A helical minibinder against an FAD-binding oxidoreductase

The surface our binder covers is a stretch of beta strands, with a helix beside them and a loop following that helix. It mixes hydrophobic side chains with charged ones and exposed backbone. It belongs to an FAD-binding oxidoreductase from Pseudomonadota, and the sequence may be just one domain of that enzyme.

Here is the target: RLYPQPEAVSAAVCNFPTLDAAVQSVIGIIQMGVPVARVEFMDAASVRSVNLHSKLTLRETPLLVFEFHGSPAGVQEQAETVQAITAEHGGMDFEWA

And here is the starting binder, 81 residues long: NYYEEKFDEVLDVLEEIFDESEDRQELVEKKDEAVADFEEEVLEEAEEGEEDTEEAKEFILRQMPIINTIVIIFAIRKKNQ

The predicted pose of the binder on its target:
């Protein structure tokens, strides 16, 4: 390697039907050992504020925001694993890149 | 009110930045500049209006998670276009 390579940075978002579903997803991600760089929670009222102040039209439900760091393959593996875990707990509208 | 007008203005700037920017690092840098301007304008208005600056600071802090989520979603969708 002649030069440092910047690590890849990716993010994901996912809506949930309830607060408990979001919490159980985070617990599952931790138990699986997925090394997410950051997890943020946004309640439905805050999601409504996002919609009111942007062109976005998100489902007004609890939302998780994930950040992934690593190699390109590593961030893709993290995103796919997180997507599967959130889906197990009723996650909706999962997006990542 | 003035604080919400400034918040809407920063969001409009962010949408323009997202349309024009070609990579994530440029987006983040321009987002940080726009947010710093937003914070400065809100605090300066609170001082000029002789308002409690703690209320202005609390407003700013409450908006930061909203701004960050908007930036993340725009970045995701731009990469997926």
């Amino acid at each position: 390697r002649l030069y440092p390579q910047p690590e890849a940075v990716s993010a994901a978002v996912c809506n949930f039907p309830t607060l408990d579903a979001a919490v159980q997803s985070v617990i599952g991600i931790i138990q699986m050992g997925v090394p997410v760089a950051r997890v943020e929670f946004m309640d439905a009222a805050s999601v409504r504020s996002v919609n009111l102040h942007s062109k976005l039209t998100l489902r007004e439900t609890p939302l998780l925001v994930f950040e992934f760091h690593g190699s390109p393959a590593g961030v893709q593996e993290q995103a796919e694993t997180v997507q599967a875990i959130t889906a197990e707990h009723g996650g909706m509208d999962f997006e990542w890149a | 009110n003035y604080y919400e007008e400034k918040f809407d203005e920063v969001l409009d700037v962010l949408e323009e930045i997202f349309d024009e920017s070609e990579d994530r690092q440029e987006l983040v840098e321009k987002k940080d500049e726009a947010v710093a301007d937003f914070e400065e304008e809100v605090l300066e208005e609170a001082e000029e209006g002789e308002e409690d600056t703690e209320e202005a600071k609390e407003f700013i802090l409450r908006q930061m998670p909203i701004i960050n989520t908007i930036v993340i979603i725009f970045a995701i969708r731009k990469k997926n276009q």

The binder's third helix makes most of the contacts, while its first meets target H53 and K55. Each variant is built on the best design so far, the template, and compared with it. Nothing here has been measured, and all the structures and effects on binding come from computation.

We begin with K79L. Binder K79, in helix 3, rests against target A97 and hydrogen-bonds to its backbone. The variant ranks about level, so the template stays. Leucine keeps the contact without the bond, which suggests that the bond adds little.

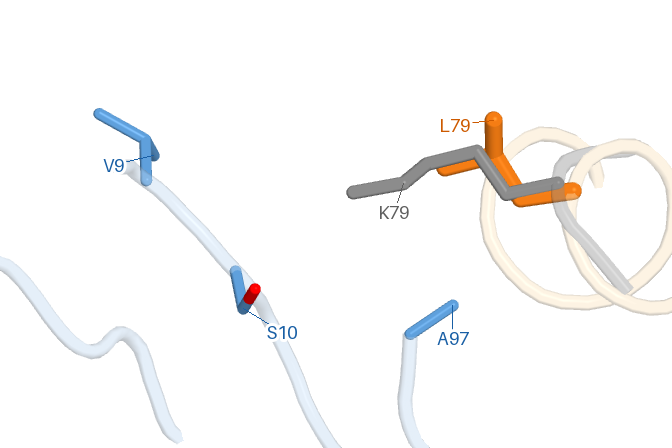
K79L near target V9, S10 and A97, with the old side chain gray, the new one orange and the target's residues blue. In every panel, a dashed line is a polar contact in that particular model; the text counts only contacts that most of the models share.

Next comes R24M/I76E. R24, in helix 2, only grazes target V9 and A11, while I76, in helix 3, nestles among target A11, A12, V13, E95 and W96. This pair ranks far lower, with no reliable placement on the target. A negative charge in a largely hydrophobic site, next to E95, is a plausible cause, though either replacement could contribute.

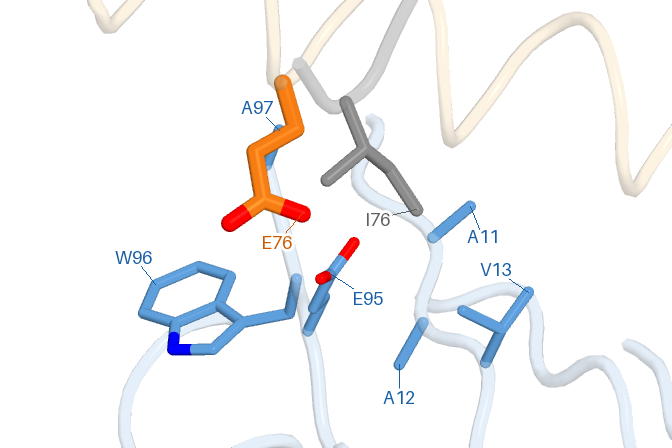
I76E among target A11, A12, V13, E95, W96 and A97.

In L11T/I73F, we replace a helix 1 leucine that leans on target H53 and a helix 3 isoleucine that meets target V13, L56 and L58. Predicted binding is much weaker, and the position of the binder becomes uncertain. The ring may be too bulky, or threonine too polar.

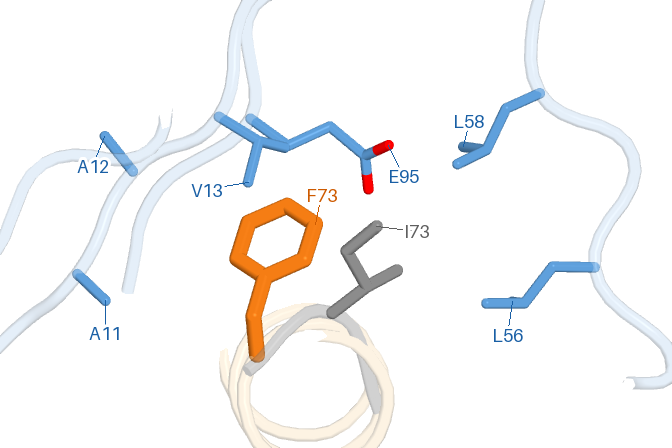
I73F, laid onto the earlier design's pose, with target A11, A12, V13, L56, L58 and E95.

Now take I70A/F74N, both in helix 3. I70 touches target V50, S54 and L56, and F74 also covers L56. The variant ranks lower. Both new side chains hardly reach the target, so the likely cost is lost hydrophobic contact around V50 and L56.

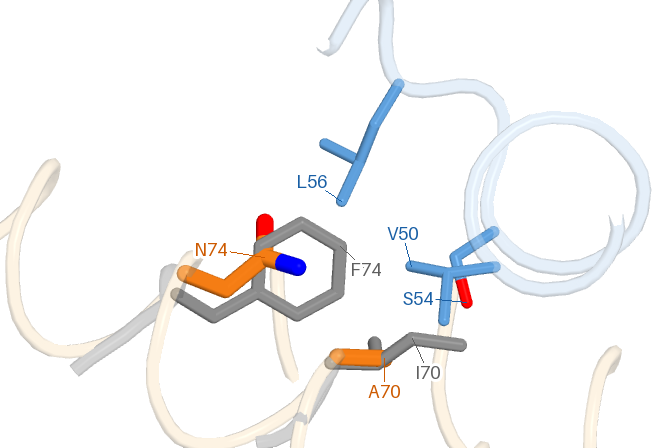
I70A/F74N facing target V50, S54 and L56.

I76L returns to the isoleucine between target V13 and W96. It is predicted to bind far more weakly, and no dependable complex emerges. Leucine has the same size and hydrophobicity but branches farther from the backbone, so this site appears to select for shape.

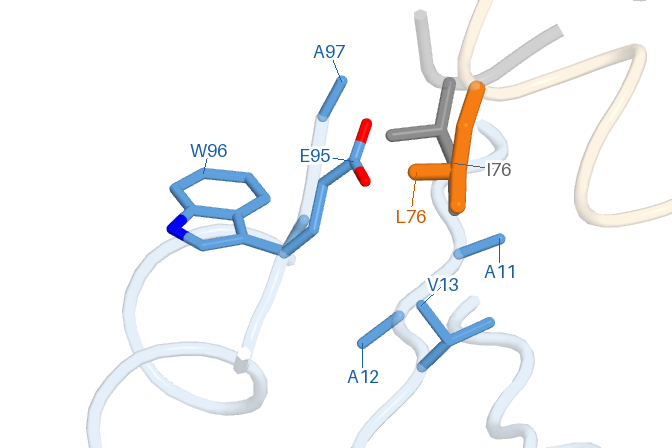
I76L with target A11, A12, V13, E95, W96 and A97.

D8W/I66F brings in aromatic rings. D8, in helix 1, brushes target H53, and I66, in helix 3, lies against target S49 and V50. The ranking falls sharply, and the binder has no settled position. Either ring might crowd the target's helix.

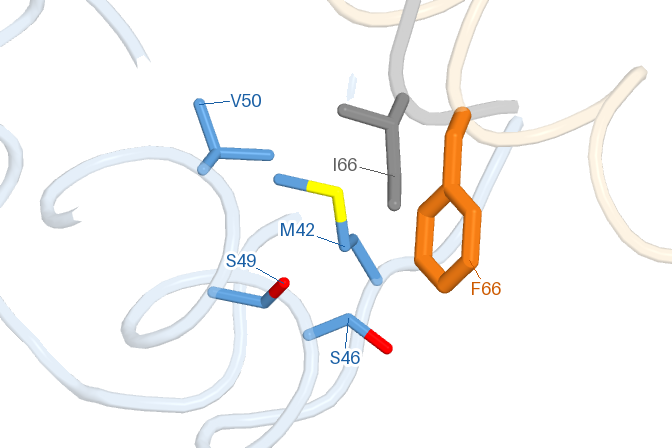
I66F beside target M42, S46, S49 and V50.

Here is R24M alone, replacing the arginine that skims target V9 and A11. Predicted binding is essentially unchanged, and we keep the template. Methionine settles against V9, A11 and A97, but binder L11 and E15 lose packing against H53 and K55, perhaps offsetting the gain. This points to I76E as the trouble in the earlier pair.

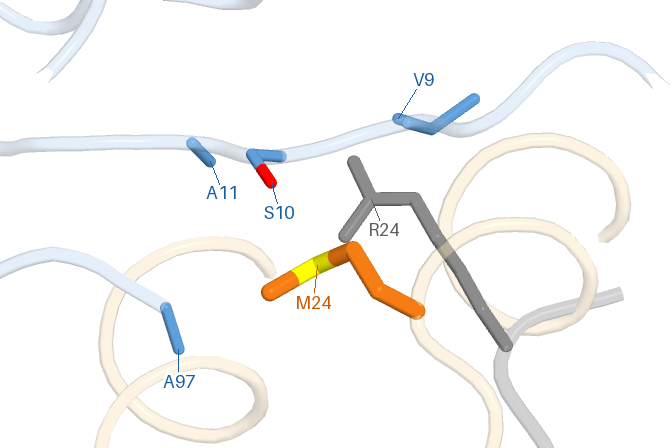
R24M with target V9, S10, A11 and A97.

With F7L/I66W, we change a helix 1 ring that touches target H53, along with the isoleucine at target S49 and V50. The result ranks far lower and cannot be placed with confidence. Both variants with a ring at 66 have now fared badly, hinting at limited room, although each carries another replacement.

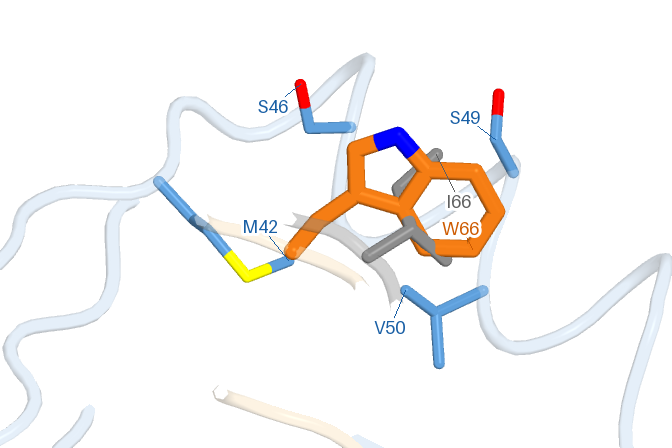
I66W beside target M42, S46, S49 and V50.

The next variant is L11V/N68H. L11 contacts target H53, while N68, in helix 3, has no lasting partner on the target. This one is predicted to bind much more tightly and becomes the template. V11 touches both H53 and S54, and H68 hydrogen-bonds to target E67. Binder I72 also reaches A11 and K79 bonds to the backbone of V9, while I70 leaves S54. The added polar bond, a closer fit of helix 1, or both could explain the gain.

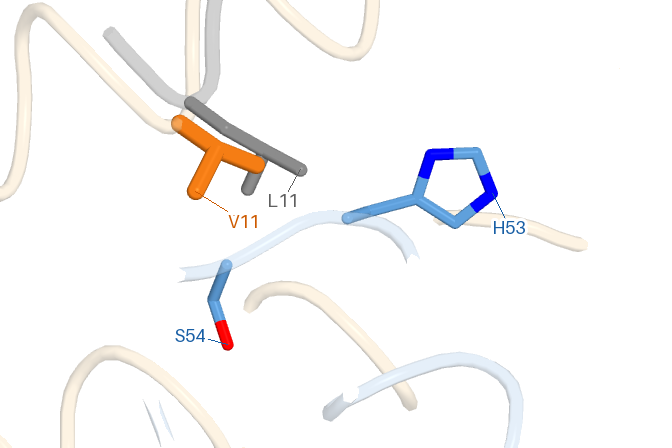
L11V next to target H53 and S54.

On that template, I66M replaces the isoleucine lying against target S49 and V50. It ranks higher, and we carry it forward. Methionine reaches target M42, S46 and V50, probably because a slender, flexible chain can follow a surface that rigid rings cannot. Binder E4 now meets H53, and E15 gains S54 and a hydrogen bond to the backbone of K55, though K79 loses its bond to V9.

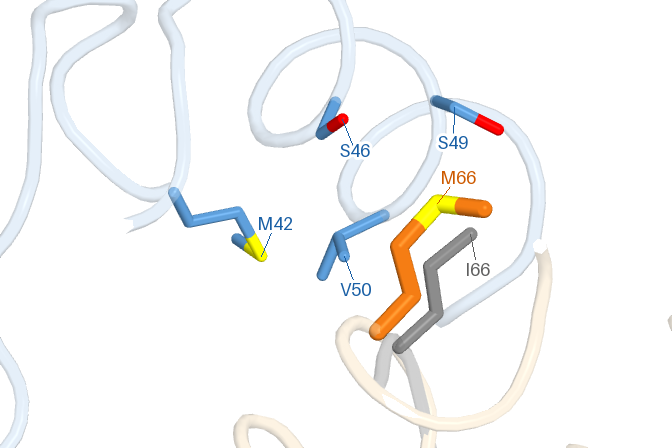
I66M among target M42, S46, S49 and V50.

T69V exchanges a hydroxyl for a methyl group where helix 3 touches target M42 and V65. The variant is predicted to bind far more weakly. Valine keeps the same partners, and although binder R24 loses a hydrogen bond to the backbone of A97, the contacts do not really explain so large a drop.

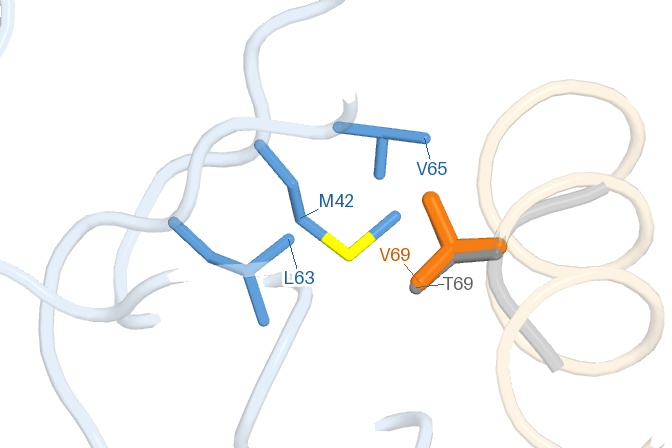
T69V with target M42, L63 and V65.

F74S replaces the ring covering target L56. The variant ranks far below the template, with no trustworthy bound arrangement. Serine is probably too small and polar to shield that leucine, in keeping with the earlier loss when asparagine stood here.

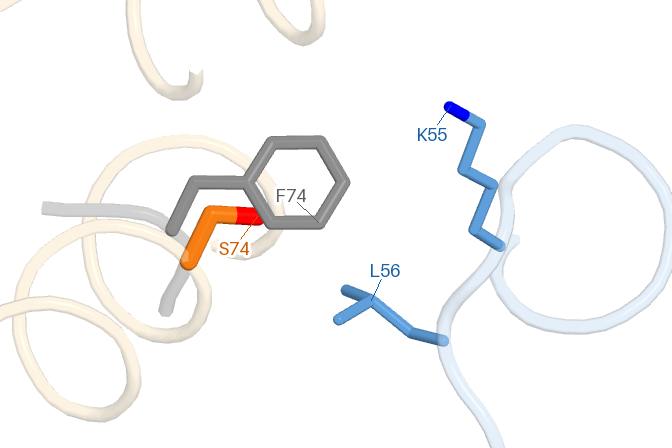
F74S near target K55 and L56.

P65L/I72V makes two replacements in helix 3. Binder P65 has only a glancing contact with target M42, and I72 touches target A11, V65 and E67. Again the predicted binding is much weaker. L65 reaches E40 and M42, but V72 retains only target V65, and R24 loses its bond to A97. Shortening 72 may leave a gap, or removing proline may alter the helix.

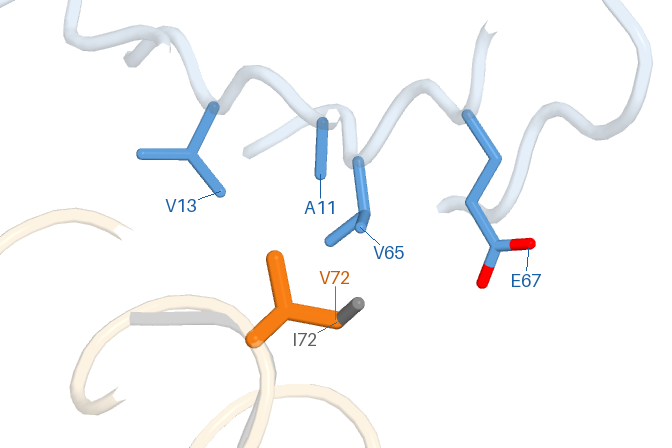
I72V with target A11, V13, V65 and E67.

E58N/T69V combines a helix 3 position that stays clear of the target with the threonine at target M42 and V65. It ranks far lower. N58 finds no partner, V69 keeps threonine's neighbors, and binder E4 slips off H53. T69V, costly by itself, could account for the result.

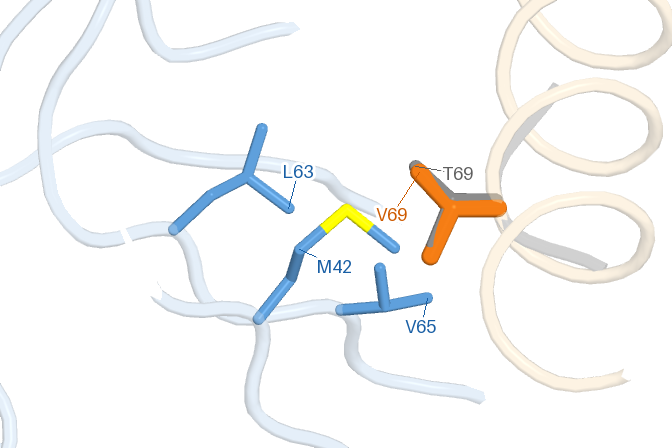
T69V, from the E58N/T69V variant, with target M42, L63 and V65.

In P65L/T69V, both the proline at the edge of target M42 and the threonine against M42 and V65 are replaced. A steep fall in ranking follows. L65 adds packing with target E40 and M42, and binder R62 hydrogen-bonds to S46, but these gains apparently cannot make up for valine at 69.

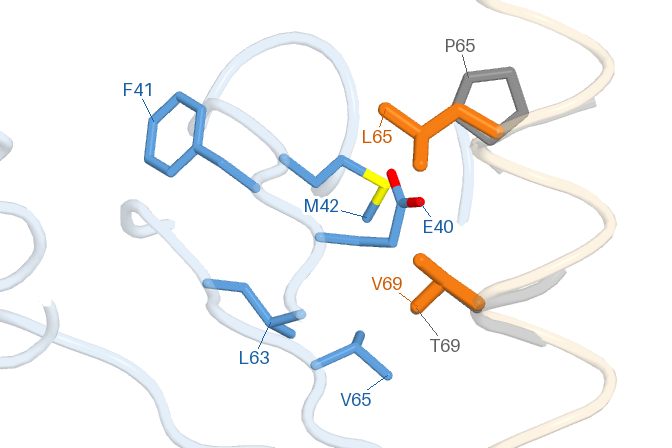
P65L/T69V with target E40, F41, M42, L63 and V65.

Back in helix 1, we have F7M/E15Y. F7 sits against target H53, and E15 lies along target S54 and K55, bonding to the backbone of K55. The pair is predicted to bind much more weakly. M7 still touches H53, but Y15 keeps only S54, and binder M66 loses S46. Releasing K55 may be the cost, though the loss of the ring at 7 could matter too.

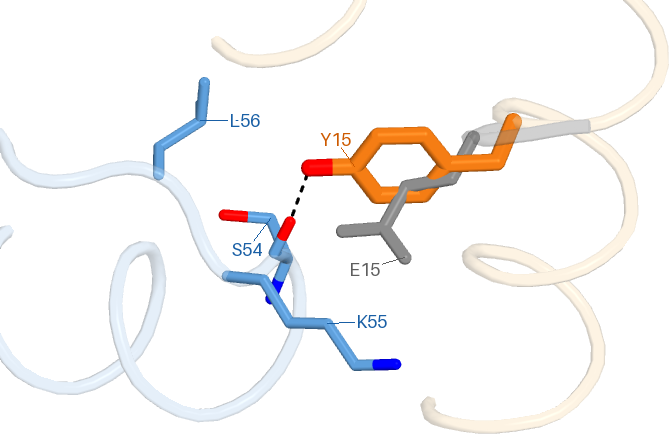
E15Y beside target S54, K55 and L56.

F7W/E15D enlarges the ring at target H53 and shortens the acid at target S54 and K55. It too ranks far lower. W7 stays on H53, binder E4 loses that contact, and D15 scarcely reaches the loop. Charge alone seems insufficient at 15, but tryptophan may share the blame.

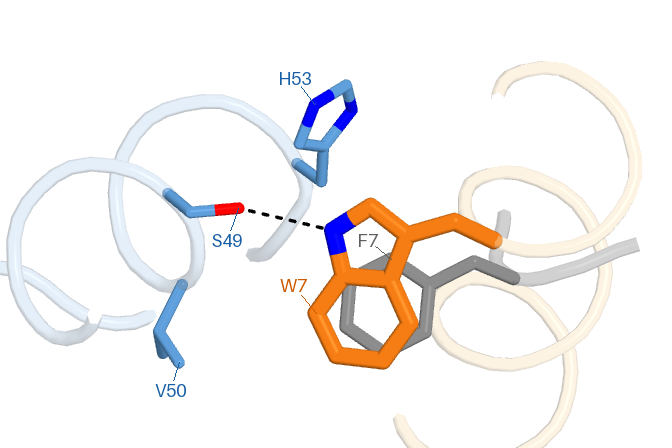
F7W with target S49, V50 and H53.

The best design overall is therefore the start plus L11V/I66M/N68H. It ranks far higher than the starting binder, and its modelled interface is a confident one.

Its sequence is: NYYEEKFDEVVDVLEEIFDESEDRQELVEKKDEAVADFEEEVLEEAEEGEEDTEEAKEFILRQMPMIHTIVIIFAIRKKNQ

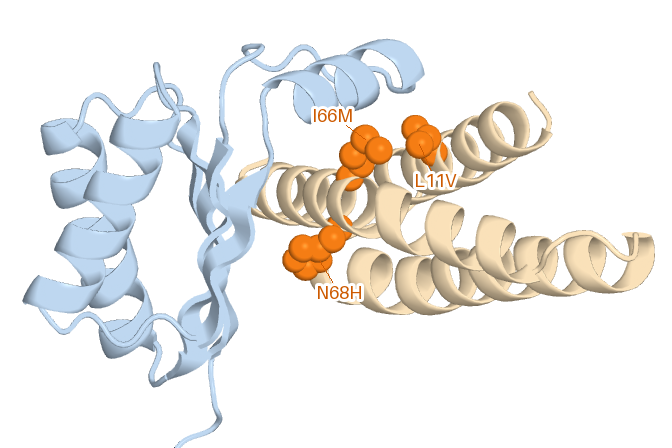
The whole final complex, with the target pale blue, the binder pale orange and the side chains that differ from the start as orange spheres.

So what does this target want? The predictions favor a closely fitted, mostly hydrophobic face on binder helix 3: isoleucine at 76 between target V13 and W96, a large hydrophobic residue at 74 over L56, and flexible methionine at 66 against M42, S46 and V50. Position 69 favors threonine over valine, for reasons that remain unclear. Isoleucines at 70, 72 and 73 look worth keeping, though they were changed only in pairs.

Around that core, the predictions favor histidine at 68 bonding to target E67 together with valine at 11 by S54, and, on paired evidence, phenylalanine at 7 against H53 and a glutamate at 15 long enough to reach K55. Positions 24 and 79 tolerate the hydrophobic replacements tried. The predictions argue against charge or altered branching at 76, small polar residues at 74 and, less firmly, rings at 66 or 73.